# Mutating a nanobody against a Penicillium ribosomal protein/NADH dehydrogenase domain

The starting design was a 125-residue nanobody (VHH) modelled against a ribosomal protein/NADH dehydrogenase domain-containing protein from Penicillium. All structures and effects on binding described here were computed by a prediction model, and none was measured.

Target sequence: MSGKYVFTQGLKELRFLFCQTSEASAATRSFLNRAYPTMKKHNPNTPIMMREAAGTQPRVFARYALGKEKQEALSGLTDAQIEDRITQLVKQSS

Starting design: QVQLVESGGGSVQAGGSLRLSCVASGDTRSLLEMGWFRQAPGKEREGVAALFRFFDLTYYADSVKGRFTVSLDNAKNTVYLQMNSLKPEDTALYYCAAATEVDWDALDEEDYDYWGQGTQVTVSA

Here is the predicted structure of the unmutated complex.
Amino acid sequence: MSGKYVFTQGLKELRFLFCQTSEASAATRSFLNRAYPTMKKHNPNTPIMMREAAGTQPRVFARYALGKEKQEALSGLTDAQIEDRITQLVKQSS
Amino acid sequence: QVQLVESGGGSVQAGGSLRLSCVASGDTRSLLEMGWFRQAPGKEREGVAALFRFFDLTYYADSVKGRFTVSLDNAKNTVYLQMNSLKPEDTALYYCAAATEVDWDALDEEDYDYWGQGTQVTVSA
Repeated sequence: MSGKYVFTQGLKELRFLFCQTSEASAATRSFLNRAYPTMKKHNPNTPIMMREAAGTQPRVFARYALGKEKQEALSGLTDAQIEDRITQLVKQSS
Repeated sequence: QVQLVESGGGSVQAGGSLRLSCVASGDTRSLLEMGWFRQAPGKEREGVAALFRFFDLTYYADSVKGRFTVSLDNAKNTVYLQMNSLKPEDTALYYCAAATEVDWDALDEEDYDYWGQGTQVTVSA
């Protein structure tokens, strides 16, 4: 499977954590605003969860088969850099 | 805790319009998703419209697309449902709902943590 935002079958869940107002989360909010509809459309059976917390640093969590998880900080990245990180993360096999 | 209070329901003739409001109060900071559900007599409650609080992302049931518009005033913690071209089959008790975590089905009532008491909308032929 390939294509923009087409997730590997090994990815079981994607979660984003961000702050609604902080500058540290601004690029993460921008990315989610433009990309979430396409990610959901292309991967309707893969949970893509979002959660807001005041003052939190933006992060993404990926859960794979066999209980494997990865977590990446998104602080300091631009919208485009976040897209590159997410693209790699969702195409990895467990 | 979060309280949701709906208003704006009433009776209207087919083809008419109503605007529902839902004011959220309490610990509203973490609310990410707000939506409208309805339950007609003898039917299960169904999702009508929803939005993500901090994004330009909205969802509508097929039965209301083009006629209903959901919107949000973040400063007032108020979500609205503008209902145009109303039909008798839109008659129902309309509920406001809110959630602290966005899953991926904005019209699934199981994803919502908080609920209002409902406001009645009656559309006569």

Residues are numbered sequentially along each chain, without an antibody numbering scheme.

All three binding loops touched the target. In CDR1, binder Arg29 formed a salt bridge with target Glu52, made a backbone hydrogen bond to Gln20 and lay against Gln20 and Ala54. Binder Leu32 rested on target Arg51 and Glu52.

CDR2 presented mostly nonpolar side chains. Binder Phe52 met target Tyr36 and Met50, Phe54 met Gln20, and Leu57 met Tyr36 and Pro37. Binder Phe55 sat among target Phe18, Leu32, Asn33 and Met50, while Asp56 made a backbone hydrogen bond to Asn33.

In CDR3, binder Glu101 touched target Met49, and Val102 paired backbone to backbone with Met50 in a target strand. Binder Asp103 and Trp104 made backbone hydrogen bonds to target Tyr36 and Lys40, respectively. Trp104 also covered Lys40 and the target loop from Pro44 to Pro47.

Each round mutated the current lead, the best design up to that point, and was compared with it.

## Round 1: S30R+A106P

The predicted outcome of S30R+A106P was essentially no change in affinity. Binder Ser30 had only grazed target Glu52, and arginine found no stable partner in its place. Position 106 in CDR3 made no lasting contact as either alanine or proline. Elsewhere, binder Leu57 gained target Asn33 and Trp104 lost Pro44. Both mutated sites appeared peripheral in this design, and the starting design remained the current lead.

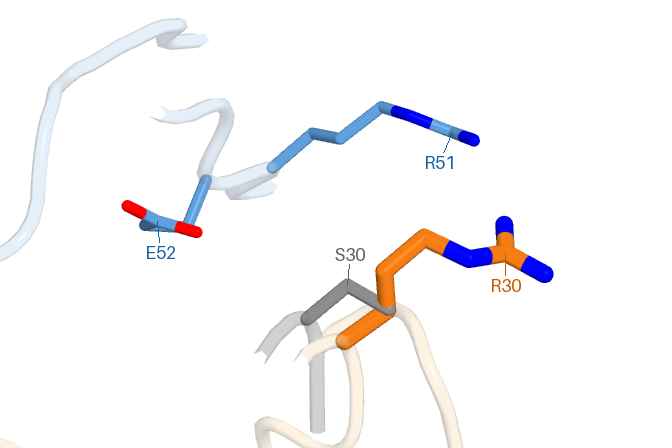
The S30R site near target Arg51 and Glu52, with the old side chain in gray, the new one in orange and target residues in blue. In every panel, a dashed line is a polar contact in that particular model; a bond that most other predictions lack is treated as absent in the text.

## Round 2: R29F+L32S

Computationally, the binder carrying R29F+L32S bound less favorably than the current lead. The model could not place it reliably, so its new contacts were unknown. Phenylalanine cannot reproduce the salt bridge from binder Arg29 to target Glu52, and serine offers little of the nonpolar surface that binder Leu32 had laid against Arg51 and Glu52. Either loss could have unsettled CDR1, and the pair was dropped.

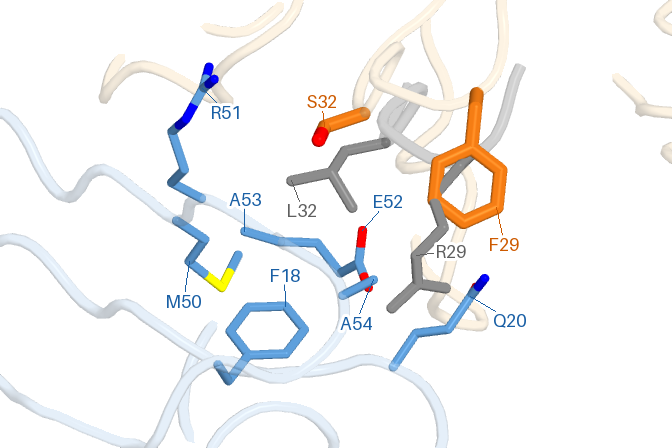
R29F and L32S, shown with target residues including Gln20, Arg51, Glu52 and Ala54.

## Round 3: R29K+W104N

In silico, the affinity of the R29K+W104N variant declined relative to the current lead. Again, no dependable binding arrangement emerged. Lysine kept the charge at binder position 29 but lacked arginine's flat, multiply hydrogen-bonding tip. Asparagine at 104 was probably too small and polar to cover target Lys40 and the Pro44 to Pro47 loop. The two effects could not be separated, and neither mutation was kept.

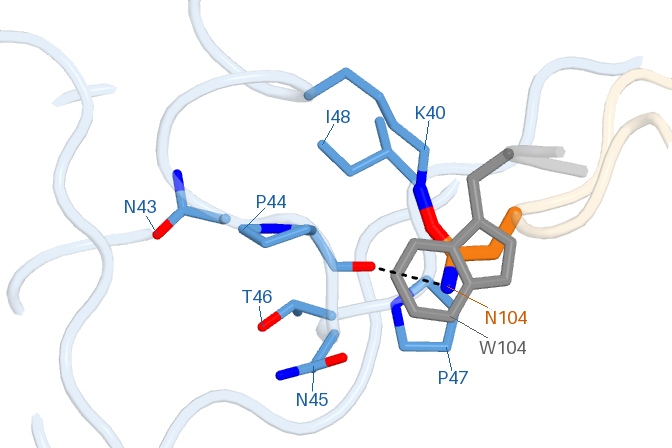
W104N beside target Lys40 and the stretch from Asn43 to Ile48.

## Round 4: S30G+L32M

For S30G+L32M, the prediction was about the same affinity as the current lead. Glycine gave up the faint contact between binder Ser30 and target Glu52. Methionine at binder position 32 kept Glu52, left Arg51 and reached Phe18 and Met50. A flexible nonpolar chain thus seemed an adequate substitute for leucine, but the current lead stayed in place.

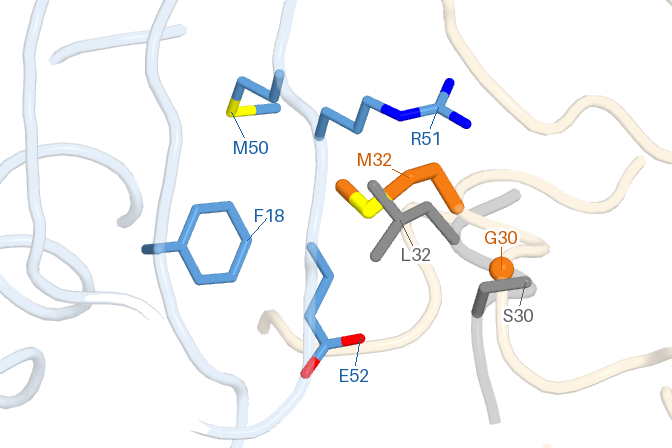
S30G and L32M with target Phe18, Met50, Arg51 and Glu52.

## Round 5: F55N+L57F

The binder with F55N+L57F was computed to bind less well than the current lead. Its position on the target was too uncertain for contacts to be read. Binder Phe55 had occupied a largely hydrophobic patch formed by target Phe18, Leu32 and Met50, which asparagine would be expected to fill poorly. A rigid ring at binder position 57 may also have fitted less well against target Tyr36 and Pro37. The pair was discarded.

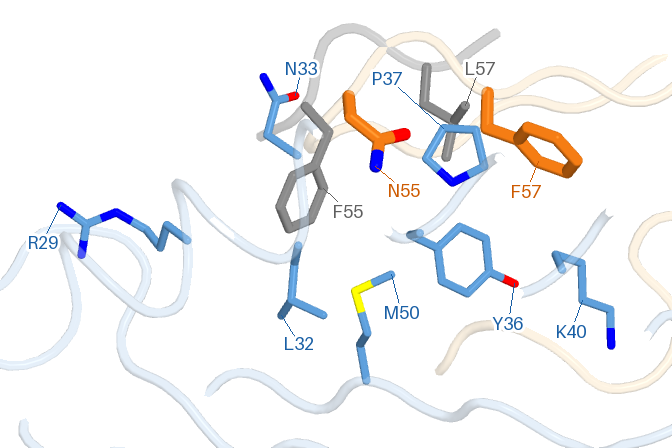
F55N and L57F with target residues including Leu32, Asn33, Tyr36, Pro37 and Met50.

## Round 6: F52L+W104Y

In silico, the F52L+W104Y variant's affinity was on par with the current lead. Leucine at binder position 52 retained target Tyr36 but lost Met50. Tyrosine at 104 preserved the backbone hydrogen bond to target Lys40 and the packing against Lys40 and Pro47, while releasing Pro44, Asn45 and Thr46. A new salt bridge from binder Glu101 to target Arg15 may have offset these losses. A smaller aromatic ring appeared workable at 104, although the variant was not adopted.

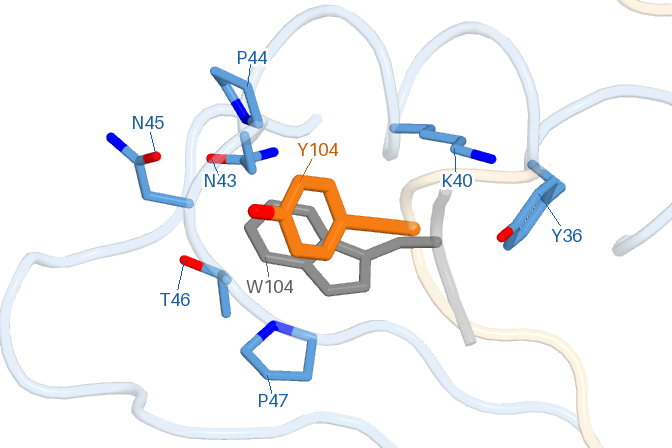
W104Y with target Tyr36, Lys40 and the stretch from Asn43 to Pro47.

## Round 7: S30Y+F52V

S30Y+F52V left the predicted affinity about unchanged. Binder Tyr30 only brushed target Glu52 and Ala54, and Val52 lost Tyr36 and kept just a marginal contact with Met50. The hydrogen bond from binder Arg29 to target Gln20 and the packing of Trp104 against Lys40 also disappeared. The contacts did not explain why these losses cost so little. With round 6, the result suggested that binder position 52 did not need a ring. The current lead was retained.

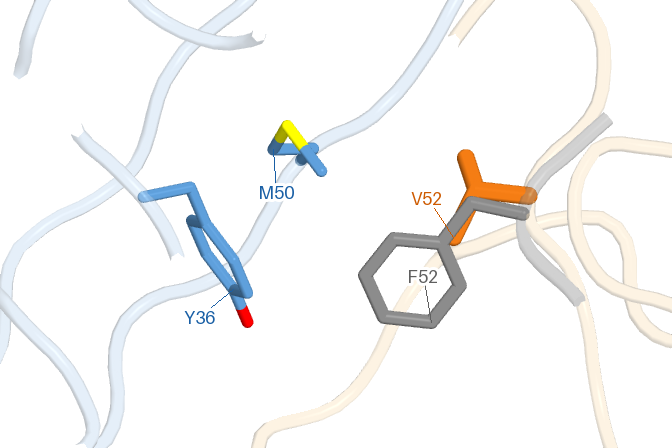
F52V opposite target Tyr36 and Met50.

## Round 8: V102L+D103R

Computationally, the binder carrying V102L+D103R bound far more favorably than the current lead. Binder Leu102 kept the backbone pairing and side-chain contact with target Met50 and now also reached Tyr36. Arg103 exchanged the backbone hydrogen bond to Tyr36 for packing against target Met49. Binder Glu101 moved from Met49 to Arg51, while Leu32 lost Arg51 and Trp104 stopped packing against Lys40.

Leucine's extra length plausibly filled the space between Tyr36 and Met50, and arginine's long aliphatic stem could lie along methionine as aspartate could not. Neither mutation was tested alone, so the gain belonged to the pair. This variant became the current lead.

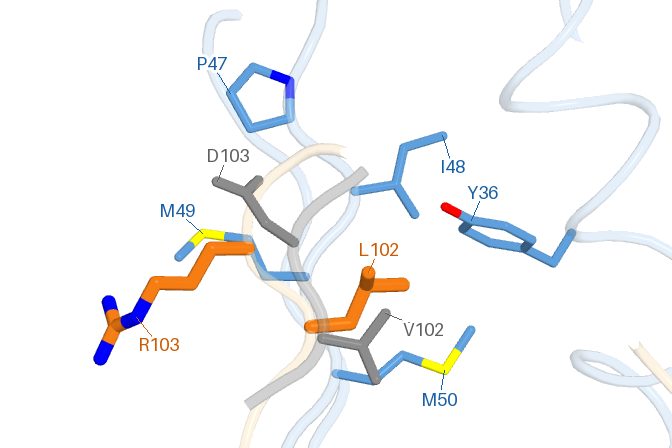
V102L and D103R with target Tyr36 and the stretch from Pro47 to Met50.

## Round 9: L102V+R103E

In silico, the affinity of the L102V+R103E variant fell far below that of the current lead. Binder Val102 still paired with target Met50 but no longer reached Tyr36. Glu103 merely skimmed target Tyr36, Ile48 and Met49, where arginine had rested firmly on Met49. The variant resembled the starting design in combining valine with an acidic neighbor, which supported the reading of round 8 without separating the positions. Leu102 and Arg103 were retained.

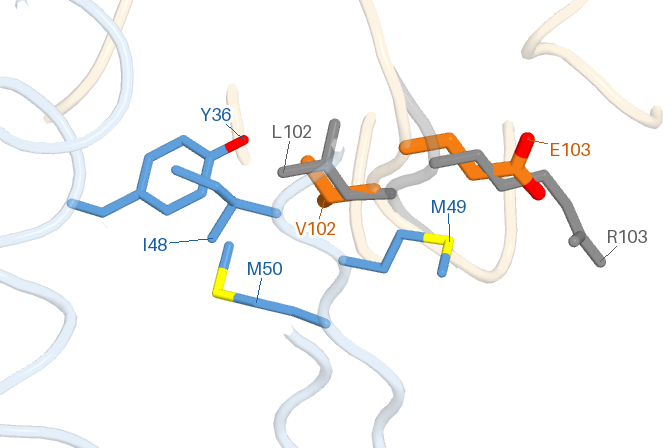
L102V and R103E with target Tyr36, Ile48, Met49 and Met50.

## Round 10: E33L

The predicted outcome of E33L was a gain of affinity. Binder position 33, in CDR1, had no persistent target contact before or after, so the contacts did not account for the gain. Replacing a charge with a nonpolar side chain may have helped the binder's loops settle against one another, but this remained conjecture. E33L was carried forward.

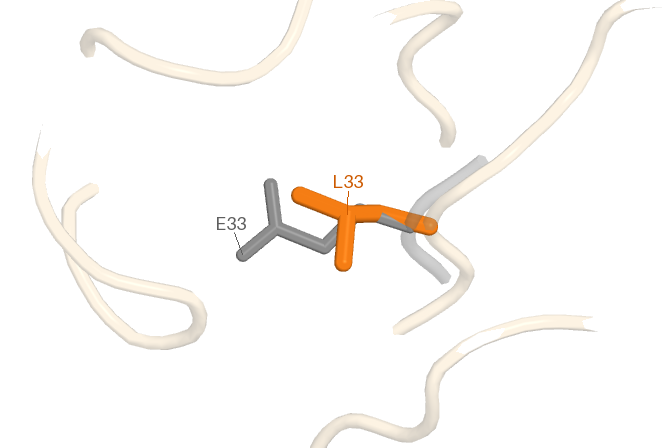
E33L, with no target residue close enough to be drawn.

## Round 11: Y59N+L102M

The binder carrying Y59N+L102M was modelled as binding less favorably than the current lead. Binder Tyr59, in CDR2, had by now come to rest on target Tyr36, and asparagine lost that contact. Met102 kept leucine's contacts with target Tyr36 and Met50, including the backbone pairing. Binder Phe54 gained target Phe18, and Trp104 gained a backbone hydrogen bond to Tyr36. The decline could have reflected asparagine at 59 or a looser fit of flexible methionine at 102, but the contacts did not settle this. Both were dropped.

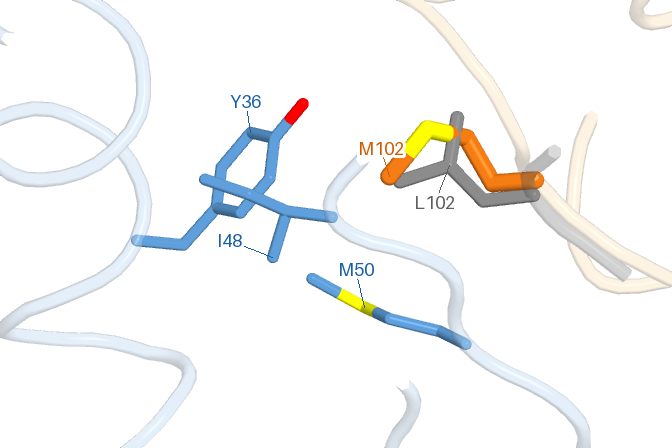
L102M with target Tyr36, Ile48 and Met50.

## Round 12: S30R+Y59S

In silico, the S30R+Y59S variant's affinity improved over the current lead. Binder Arg30 hydrogen-bonded to the backbone of target Glu52, despite lying near the like charge of Arg51. Ser59 gave up the contact with target Tyr36. Elsewhere, binder Leu57 gained target Asn33, and Asp105 formed a salt bridge with Lys40.

The new polar contacts offered a plausible explanation, but S30R had brought no benefit alongside A106P in round 1, so its value may have depended on the other mutations. Losing the Tyr59 ring was evidently tolerable, which made that loss alone an unlikely explanation for round 11. This variant became the current lead.

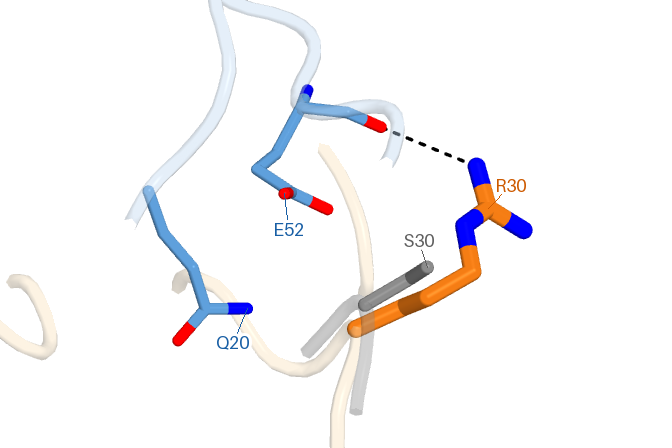
S30R with target Gln20 and Glu52.

## Round 13: L32V+D56Y

For L32V+D56Y, the prediction was a large loss of affinity. The model gave no trustworthy placement for this variant. In the current lead, binder Leu32 rested on target Met50, which the shorter valine might not reach. Binder Asp56 made a backbone hydrogen bond to target Asn33, and a bulky tyrosine may have disturbed the loop shape behind that bond. Neither mutation was kept.

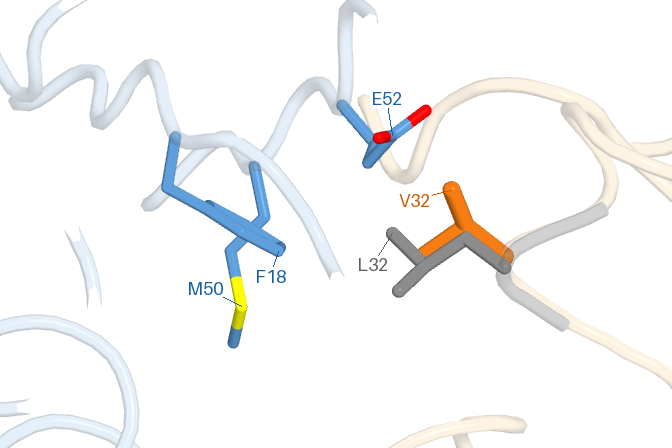
L32V with target Phe18, Met50 and Glu52.

## Round 14: T100V

Computationally, the binder carrying T100V bound comparably to the current lead. Threonine and valine are similar in shape, and each made only glancing contact with target Glu52 from this CDR3 position. The threonine hydroxyl appeared to contribute little, and the current lead was unchanged.

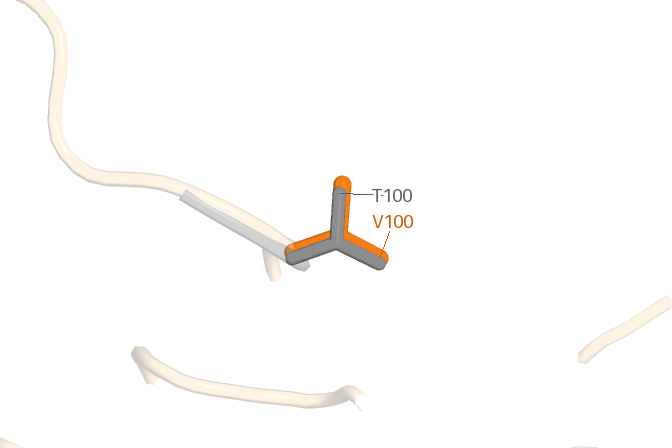
T100V, with no target residue near enough to appear.

## Round 15: R29G+F55W

In silico, the R29G+F55W variant's affinity declined steeply relative to the current lead. Glycine at binder position 29 lost the salt bridge to target Glu52, the hydrogen bond to Gln20 and the contact with Ala54, leaving a faint touch on Gln20. Binder Trp55 kept target Phe18, Arg29 and Leu32 but exchanged Asn33 for Met50. The bonds from binder Asp56 to target Asn33 and from Asp105 to Lys40 also disappeared. Both the missing arginine and the larger ring could have contributed, and the pair was rejected.

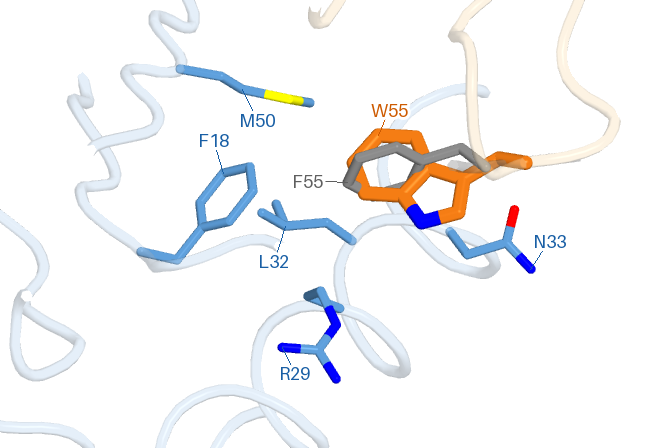
F55W with target Phe18, Arg29, Leu32, Asn33 and Met50.

## Round 16: F55W+D56W

F55W+D56W produced a large predicted loss of affinity. Binder Trp55 kept target Phe18, Arg29 and Asn33 but exchanged Leu32 for Met50. Trp56 lost the backbone hydrogen bond to Asn33 and only grazed that residue. Binder Leu57 lost Asn33 as well, and the salt bridge from Asp105 to target Lys40 broke. New contacts from binder Leu31 and Leu32 to target Gln20 apparently did not compensate. Both Trp55 variants had lost the Asn33 hydrogen bond and the Lys40 salt bridge, suggesting that the larger ring shifted the binder. The current lead was retained.

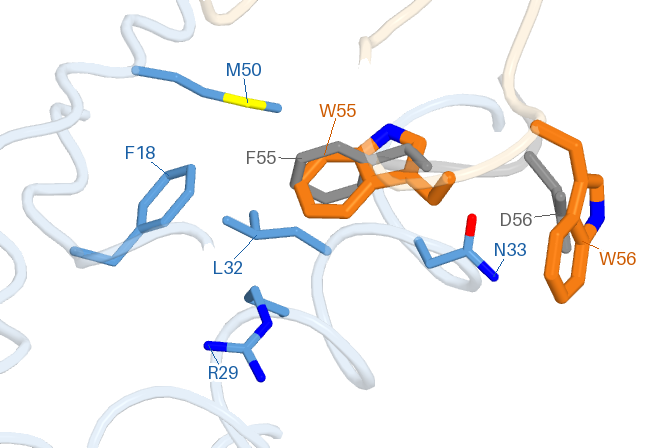
F55W and D56W with target Phe18, Arg29, Leu32, Asn33 and Met50.

## The final design

The best design overall came from round 12 and carried S30R+E33L+Y59S+V102L+D103R. Its predicted binding was far better than that of the starting design, and its interface was modelled with confidence.

Final design: QVQLVESGGGSVQAGGSLRLSCVASGDTRRLLLMGWFRQAPGKEREGVAALFRFFDLTSYADSVKGRFTVSLDNAKNTVYLQMNSLKPEDTALYYCAAATELRWDALDEEDYDYWGQGTQVTVSA

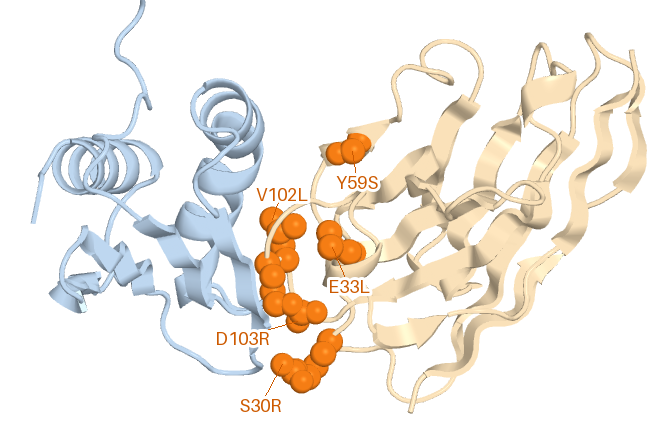
The final complex, with the target in pale blue, the binder in pale orange and the side chains that differ from the start as orange spheres.

## What the predictions favor for this target

The predictions favored nonpolar packing around target Phe18, Leu32, Tyr36 and Met50, flanked by polar contacts to Gln20, Glu52, Asn33 and Lys40. Most mutations were paired, so most preferences for individual positions remained inferences.

In CDR3, the largest predicted gain came from binder Leu102 with Arg103, the leucine spanning target Tyr36 and Met50 while its backbone paired with the strand. Position 104 suited an aromatic ring, tryptophan or tyrosine, against target Pro47, and binder Asp105 supplied a charge partner for Lys40.

In CDR1, the predictions favored binder Arg29 facing target Glu52 and Gln20, and leucine or methionine at 32. Leucine was preferred to glutamate at binder position 33, although neither contacted the target. In CDR2, they favored binder Phe55 on the hydrophobic patch, Asp56 beside target Asn33 and Leu57 against Tyr36 and Pro37. Arg30 with Ser59 helped as a pair, while binder positions 30, 52, 100 and 106 tolerated substitution.

The changes to avoid were those found in variants with weaker predicted binding: replacing binder Arg29, shortening Leu32, placing asparagine or tryptophan at 55, adding a bulky ring at 56, placing asparagine at 104, and combining valine at 102 with an acidic residue at 103. Phe57 and the pairing of Asn59 with Met102 also appeared only in such variants.